Engineer: The target is PTS mannose transporter subunit IID from Bacillales: MIALIVATHGEFSREIVKSAEMIFGKQDNLETITFLPGEGIEELKEKYLLAMKHLDTSKGVLFMTDLFGGSPFNVAASVVLDHEEMEVITGTNLPMLVECFARRRTDDLKTLVPAISQTAIEGVKTLSGSLSLNEEEGDL

The starting nanobody, numbered sequentially along its chain, is: QVQLVESGGGLVQAGGSLRLSCAASGFTISDYFAAWYRQAPGKEREWVAAISGSGRRTKYADSVKGRFTISRDNAKNTVYLQMNSLKPEDTAVYYCYVLSRSEYWGQGTQVTVSA

Analyst: All structures and binding changes here are computed predictions, unconfirmed by measurement.

Engineer: In the binder's CDR2, Arg57 lies against target Leu81, Asp82 and Glu84. Could Arg57→Ser give a tighter hold?

Analyst: Yes, a tighter predicted hold, so this becomes the reference, the best design so far. Ser57 keeps touching Leu81 and Asp82 and hydrogen-bonds to Asp82, as binder Ser52 and Ser54 now do too. The shorter side chain may let the loop gather its hydroxyls around that carboxylate.

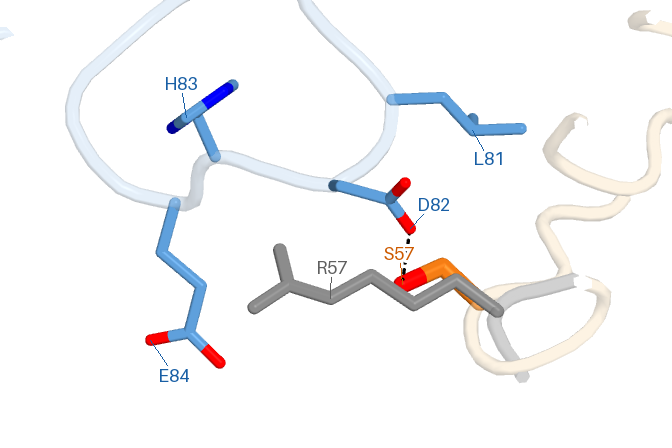
Arg57→Ser near target Leu81, Asp82 and Glu84, with the old side chain gray, the new orange and target residues blue. Each close-up shows one of several predicted models, with close polar atoms joined by dashes; the text counts only contacts that most of the models share.

Engineer: Phe33 in CDR1 rests on target Ala77, Ser78 and Leu81, while Ser54 bonds to target Asp82. Would you expect Phe33→Leu with Ser54→Gly to destabilise the complex?

Analyst: Yes, it is predicted to be greatly destabilised, with no reliable binding pose. Losing either the broad ring or the hydroxyl could be responsible. The reference stands.

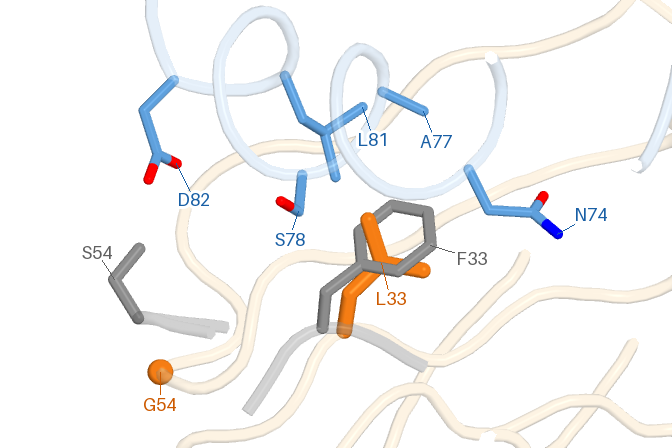
Phe33→Leu and Ser54→Gly with target Ala77, Ser78, Leu81 and Asp82.

Engineer: Take Phe33→Tyr at that same patch, plus Arg101→Lys in CDR3, where arginine forms a salt bridge with target Glu42. What's the effect on binding?

Analyst: Positive, as predicted, and both enter the reference. Tyr33 keeps the ring's contacts, Lys101 touches Glu42 without the salt bridge, and binder Arg56 now reaches target Asp82. Neither mutation can take sole credit, but the Glu42 bridge seems dispensable.

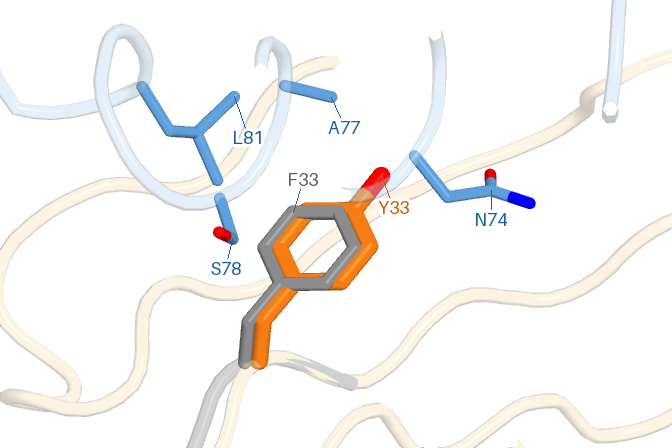
Phe33→Tyr with target Asn74, Ala77, Ser78 and Leu81.

Engineer: Ile51 grazes target Leu81, while Ser52 sits against it and bonds to target Asp82. Is complex formation favoured by Ile51→Val with Ser52→Lys?

Analyst: Disfavoured in the prediction, so both are dropped. Val51 still only grazes Leu81. Lys52 bridges to Asp82 and bonds to the target's Ser78 backbone, but binder Arg56 loses its packing and salt bridge with Asp82, and Ser57 its hydrogen bond. The long lysine may displace its neighbours.

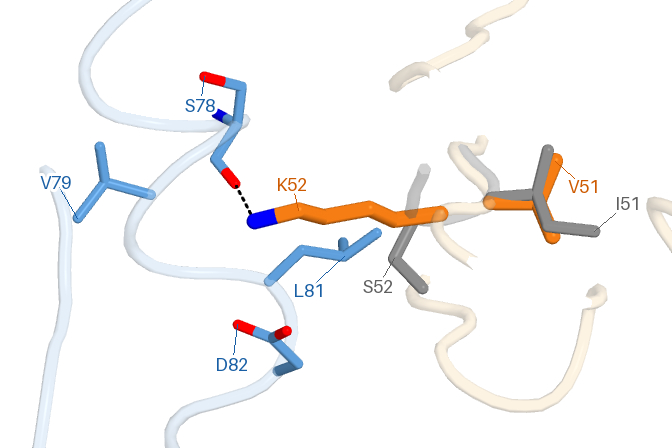
Ile51→Val and Ser52→Lys with target Ser78, Leu81 and Asp82.

Engineer: Tyr33 covers target Ala77, Ser78 and Leu81, and Arg56 pairs with target Asp82. Could Tyr33→Phe with Arg56→Tyr tighten the hold?

Analyst: No, the modelled hold is looser, and the reference stays. Phe33 touches the same residues, but Tyr56 finds no stable partner. The lost charge pair may matter, as may the missing hydroxyl at 33.

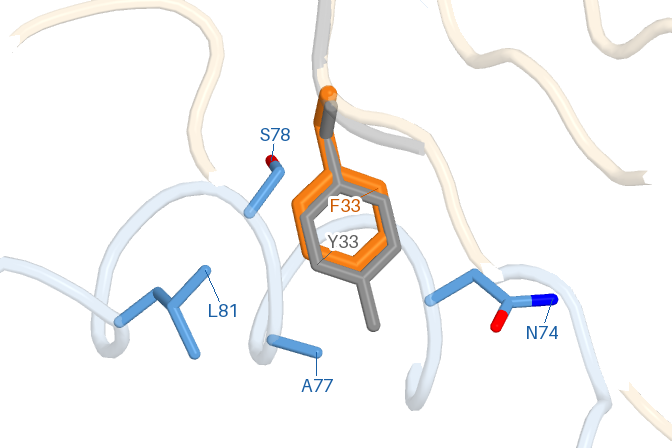
Tyr33→Phe with target Asn74, Ala77, Ser78 and Leu81.

Engineer: Ser30 in CDR1 has no lasting target contact, while Ser57 touches target Leu81 and bonds to Asp82. Would Ser30→Ile with Ser57→Arg destabilise the complex?

Analyst: Yes, destabilisation is expected, so neither is kept. Ile30 makes no lasting contact either. Arg57 gains a salt bridge to target Glu84, but Asp82 loses its bonds to binder positions 52, 56 and 57. As the first step suggested, arginine here seems to disturb the loop's fit.

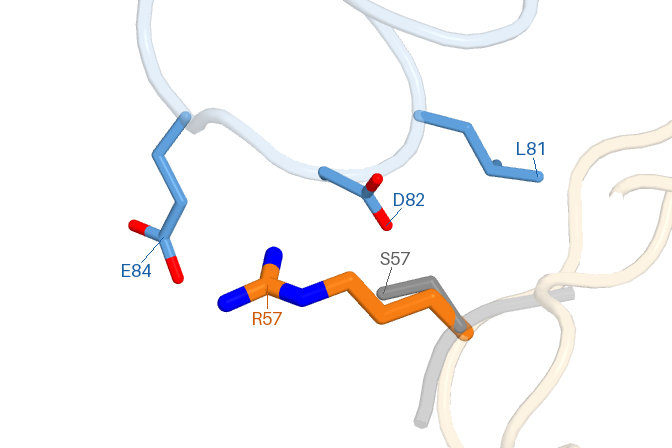
Ser57→Arg with target Leu81, Asp82 and Glu84.

Engineer: Tyr97 in CDR3 lies against target Asn74 and hydrogen-bonds to it. What's the effect of Tyr97→Trp?

Analyst: Strongly negative in the prediction, with no dependable pose, so tyrosine stays. This mutation comes alone, which pins the loss on position 97. Tryptophan lacks the hydroxyl and may be too bulky beside Asn74.

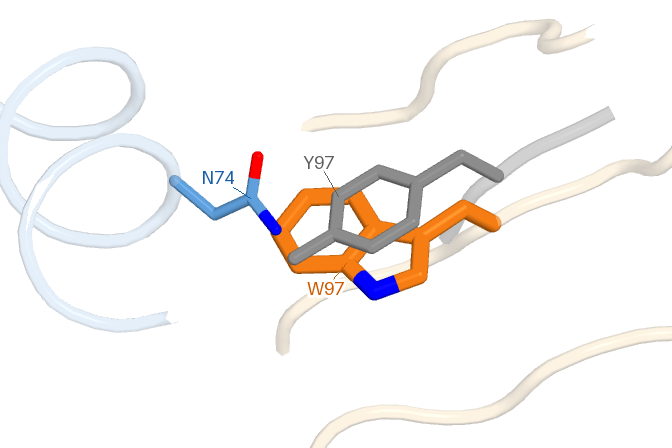
Tyr97→Trp with target Asn74.

Engineer: With Tyr33 on the target's Ala77, Ser78 and Leu81, and Ser57 bonded to its Asp82, is complex formation favoured by Tyr33→Phe plus Ser57→Arg?

Analyst: It is computed to be disfavoured, leaving the reference unchanged. Phe33 retains its contacts, while Arg57 again coincides with the loss of the bonds to Asp82. That repetition points toward arginine, though Phe33 could contribute.

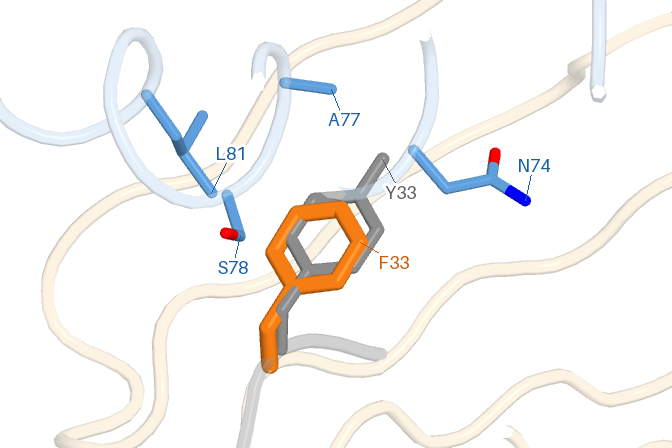
Tyr33→Phe with target Asn74, Ala77, Ser78 and Leu81.

Engineer: In CDR3, Leu99 nestles against target Ile41 and Val75, and Ser100 brushes Ile41. Could Leu99→Phe with Ser100→Val tighten the hold?

Analyst: No, the predicted hold is far looser, with no convincing pose, and both are discarded. A rigid ring may not fit that hydrophobic spot, or branched valine may strain the loop.

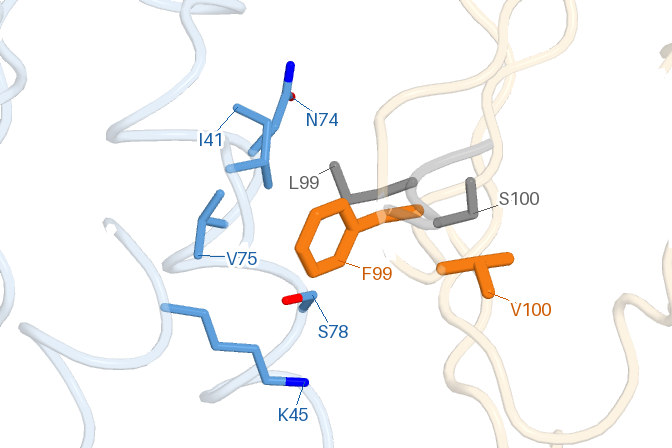
Leu99→Phe and Ser100→Val with target Ile41, Asn74 and Val75.

Engineer: Ser54 hydrogen-bonds to target Asp82, and Arg56 forms a salt bridge with it. Would Ser54→Tyr with Arg56→Asn destabilise the complex?

Analyst: Yes, severely, by prediction, so the reference holds. Tyr54 only skims Asp82 and Asn56 has no stable contact. Binder Ala50 now meets target Leu81, but that apparently cannot make up for two lost polar interactions.

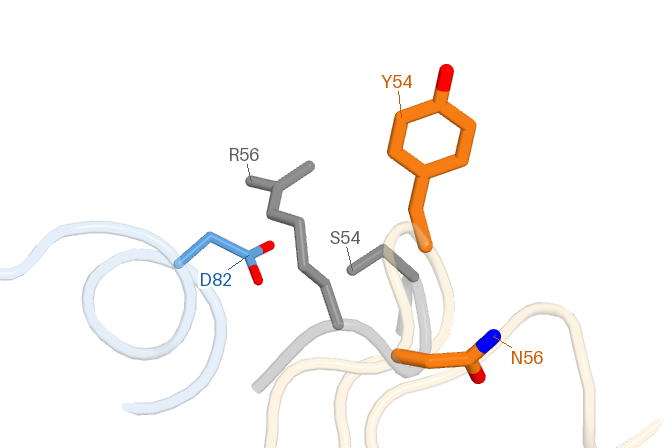
Ser54→Tyr and Arg56→Asn with target Asp82.

Engineer: Ser52 and Ser54 both bond to target Asp82, and Ser52 also touches target Leu81. What's the effect of Ser52→Arg with Ser54→Thr?

Analyst: Strongly negative, as modelled, with no trustworthy pose, and neither is kept. Arginine complements the charge but may be too large, and threonine's extra methyl could also crowd the loop.

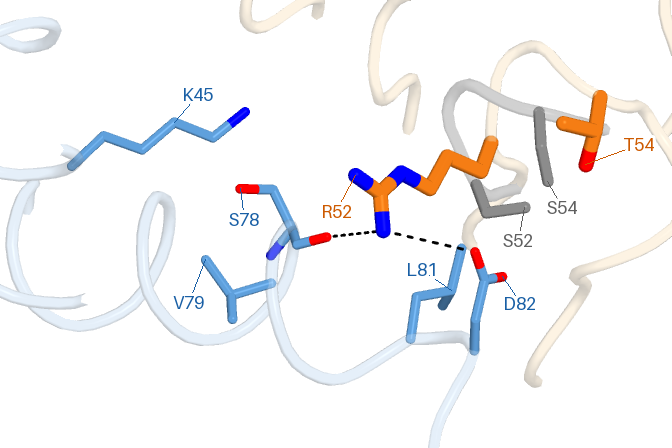
Ser52→Arg and Ser54→Thr with target Ser78, Leu81 and Asp82.

Engineer: Is complex formation favoured by Ser52→Asn, at that Leu81 and Asp82 contact, together with Ser100→Ala, where serine brushes target Ile41?

Analyst: Favoured in the prediction, and both join the reference. Asn52 keeps the packing and hydrogen bond, and Ala100 remains peripheral. Binder Arg56 loses its Asp82 contacts and Ser57 its bond there, so those are not indispensable. A compact amide may suit Asp82, but the contacts don't explain the gain or single out either mutation.

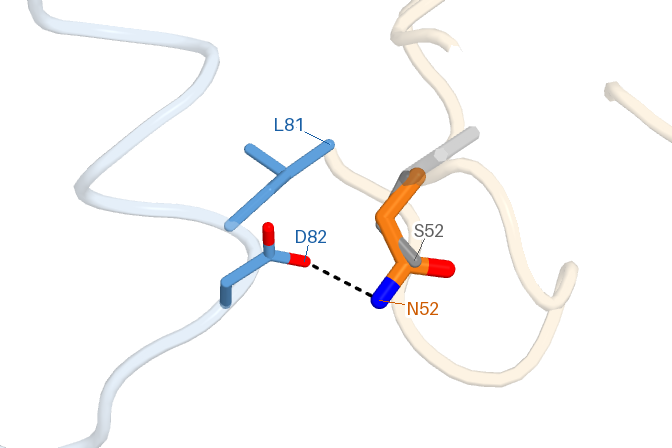
Ser52→Asn with target Leu81 and Asp82.

Engineer: Lys59 in CDR2 leans on target Leu81, and Ser102 in CDR3 grazes target Ile41. Could Lys59→Asn with Ser102→Phe tighten the hold?

Analyst: No, a looser hold is predicted, so both are dropped. Asn59 scarcely reaches Leu81, and Phe102 adds no real packing. Lysine's long hydrocarbon stem probably helps cover the leucine.

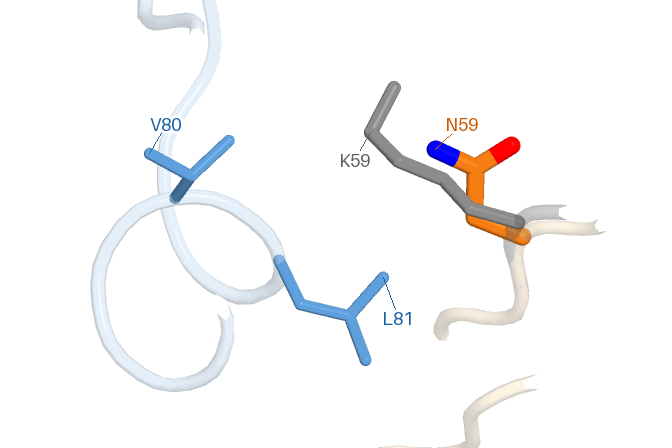
Lys59→Asn with target Val80 and Leu81.

Engineer: Leu99 contacts target Ile41 and Val75, and Lys101 touches target Glu42. Would Leu99→Ile with Lys101→Arg destabilise the complex?

Analyst: Yes, it is likely destabilised, and the reference remains. Yet Ile99 adds contact with target Asn74, binder Tyr97 hydrogen-bonds to that residue, and Arg101 restores the Glu42 salt bridge. These gains leave the loss unexplained, and extra contacts need not mean a better fit.

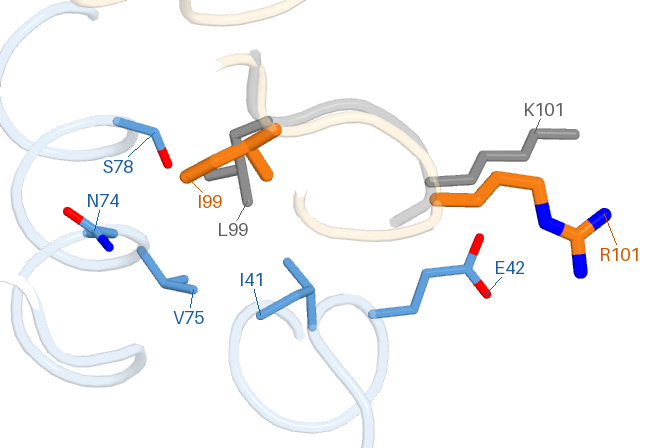
Leu99→Ile and Lys101→Arg with target Ile41, Glu42, Asn74 and Val75.

Engineer: Ala100 skims target Ile41, next to Lys101 on target Glu42. What's the effect of Ala100→Asn with Lys101→Gln?

Analyst: Negative, by prediction, so neither stays. The contacts hardly change. A positive charge near Glu42 may help even without a salt bridge, or asparagine may suit the loop less well.

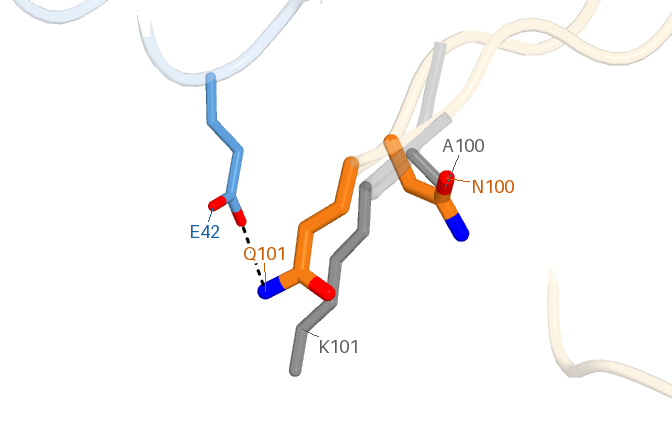
Ala100→Asn and Lys101→Gln with target Glu42.

Engineer: Glu103 in CDR3 lies against target Ile41 and hydrogen-bonds to target Ser71. Is complex formation favoured by Glu103→Gly?

Analyst: Heavily disfavoured in the prediction, so glutamate stays. Glycine loses the bond and most of the packing, although binder Tyr37 gains contact with target Phe68. Glutamate probably anchors the loop, its stem on Ile41 and its carboxylate on Ser71.

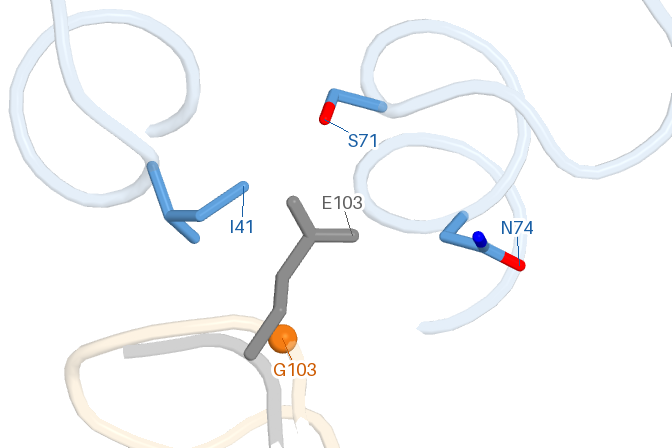
Glu103→Gly with target Ile41, Ser71 and Asn74.

Engineer: Asn52 touches target Leu81 and bonds to Asp82, while Glu103 holds target Ile41 and Ser71. Could Asn52→Val with Glu103→Leu tighten the hold?

Analyst: No, the predicted hold is far looser, with no credible pose, and both are rejected. Neither new side chain can hydrogen-bond, so hydrophobic bulk seems a poor substitute at one or both sites.

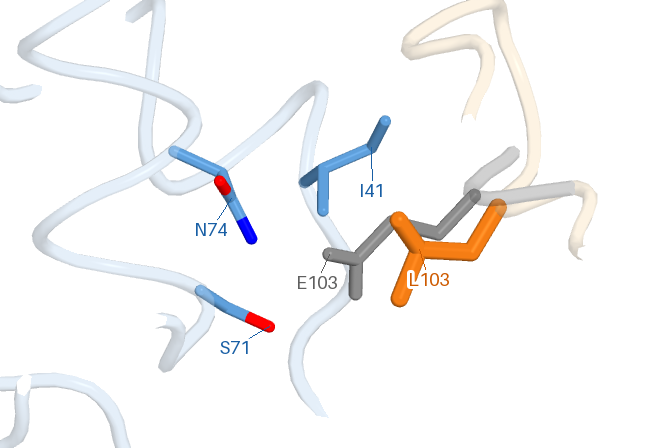
Glu103→Leu, laid onto the earlier design's pose, with target Ile41, Ser71 and Asn74.

Engineer: Which design is best overall?

Analyst: The one carrying Phe33→Tyr, Ser52→Asn, Arg57→Ser, Ser100→Ala and Arg101→Lys. It is predicted to be far better than the start, with moderate confidence in its interface: QVQLVESGGGLVQAGGSLRLSCAASGFTISDYYAAWYRQAPGKEREWVAAINGSGRSTKYADSVKGRFTISRDNAKNTVYLQMNSLKPEDTAVYYCYVLAKSEYWGQGTQVTVSA

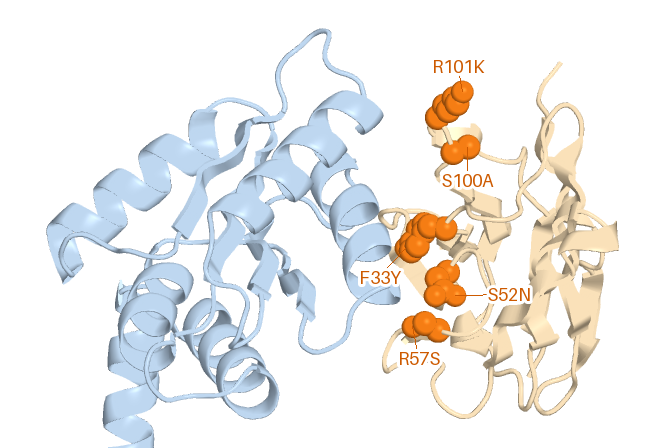
The final complex, with the target pale blue, the binder pale orange and the changed side chains as orange spheres.

Engineer: What does this target want from a binder?

Analyst: Around target Ala77, Ser78, Leu81 and Asp82, the predictions favour an aromatic ring at binder position 33, Lys59's long stem, and compact polar residues at 52, 54 and 57. In the final model, Asn52 bonds to Asp82 and Ser57 to the Leu81 backbone.

Elsewhere they favour Tyr97 against target Asn74, Leu99 on target Ile41 and Val75, Lys101 beside target Glu42, and Glu103 bonded to target Ser71. The unmutated framework adds Tyr37, bonded to target Asn74, and Trp47 on target Phe68 and Phe73.

They argue against tryptophan at 97, stripping the side chain from 103, and long basic residues at 52 or 57, even when these offer a salt bridge. Most mutations come in pairs, so the evidence is clearest for the single changes at 57, 97 and 103.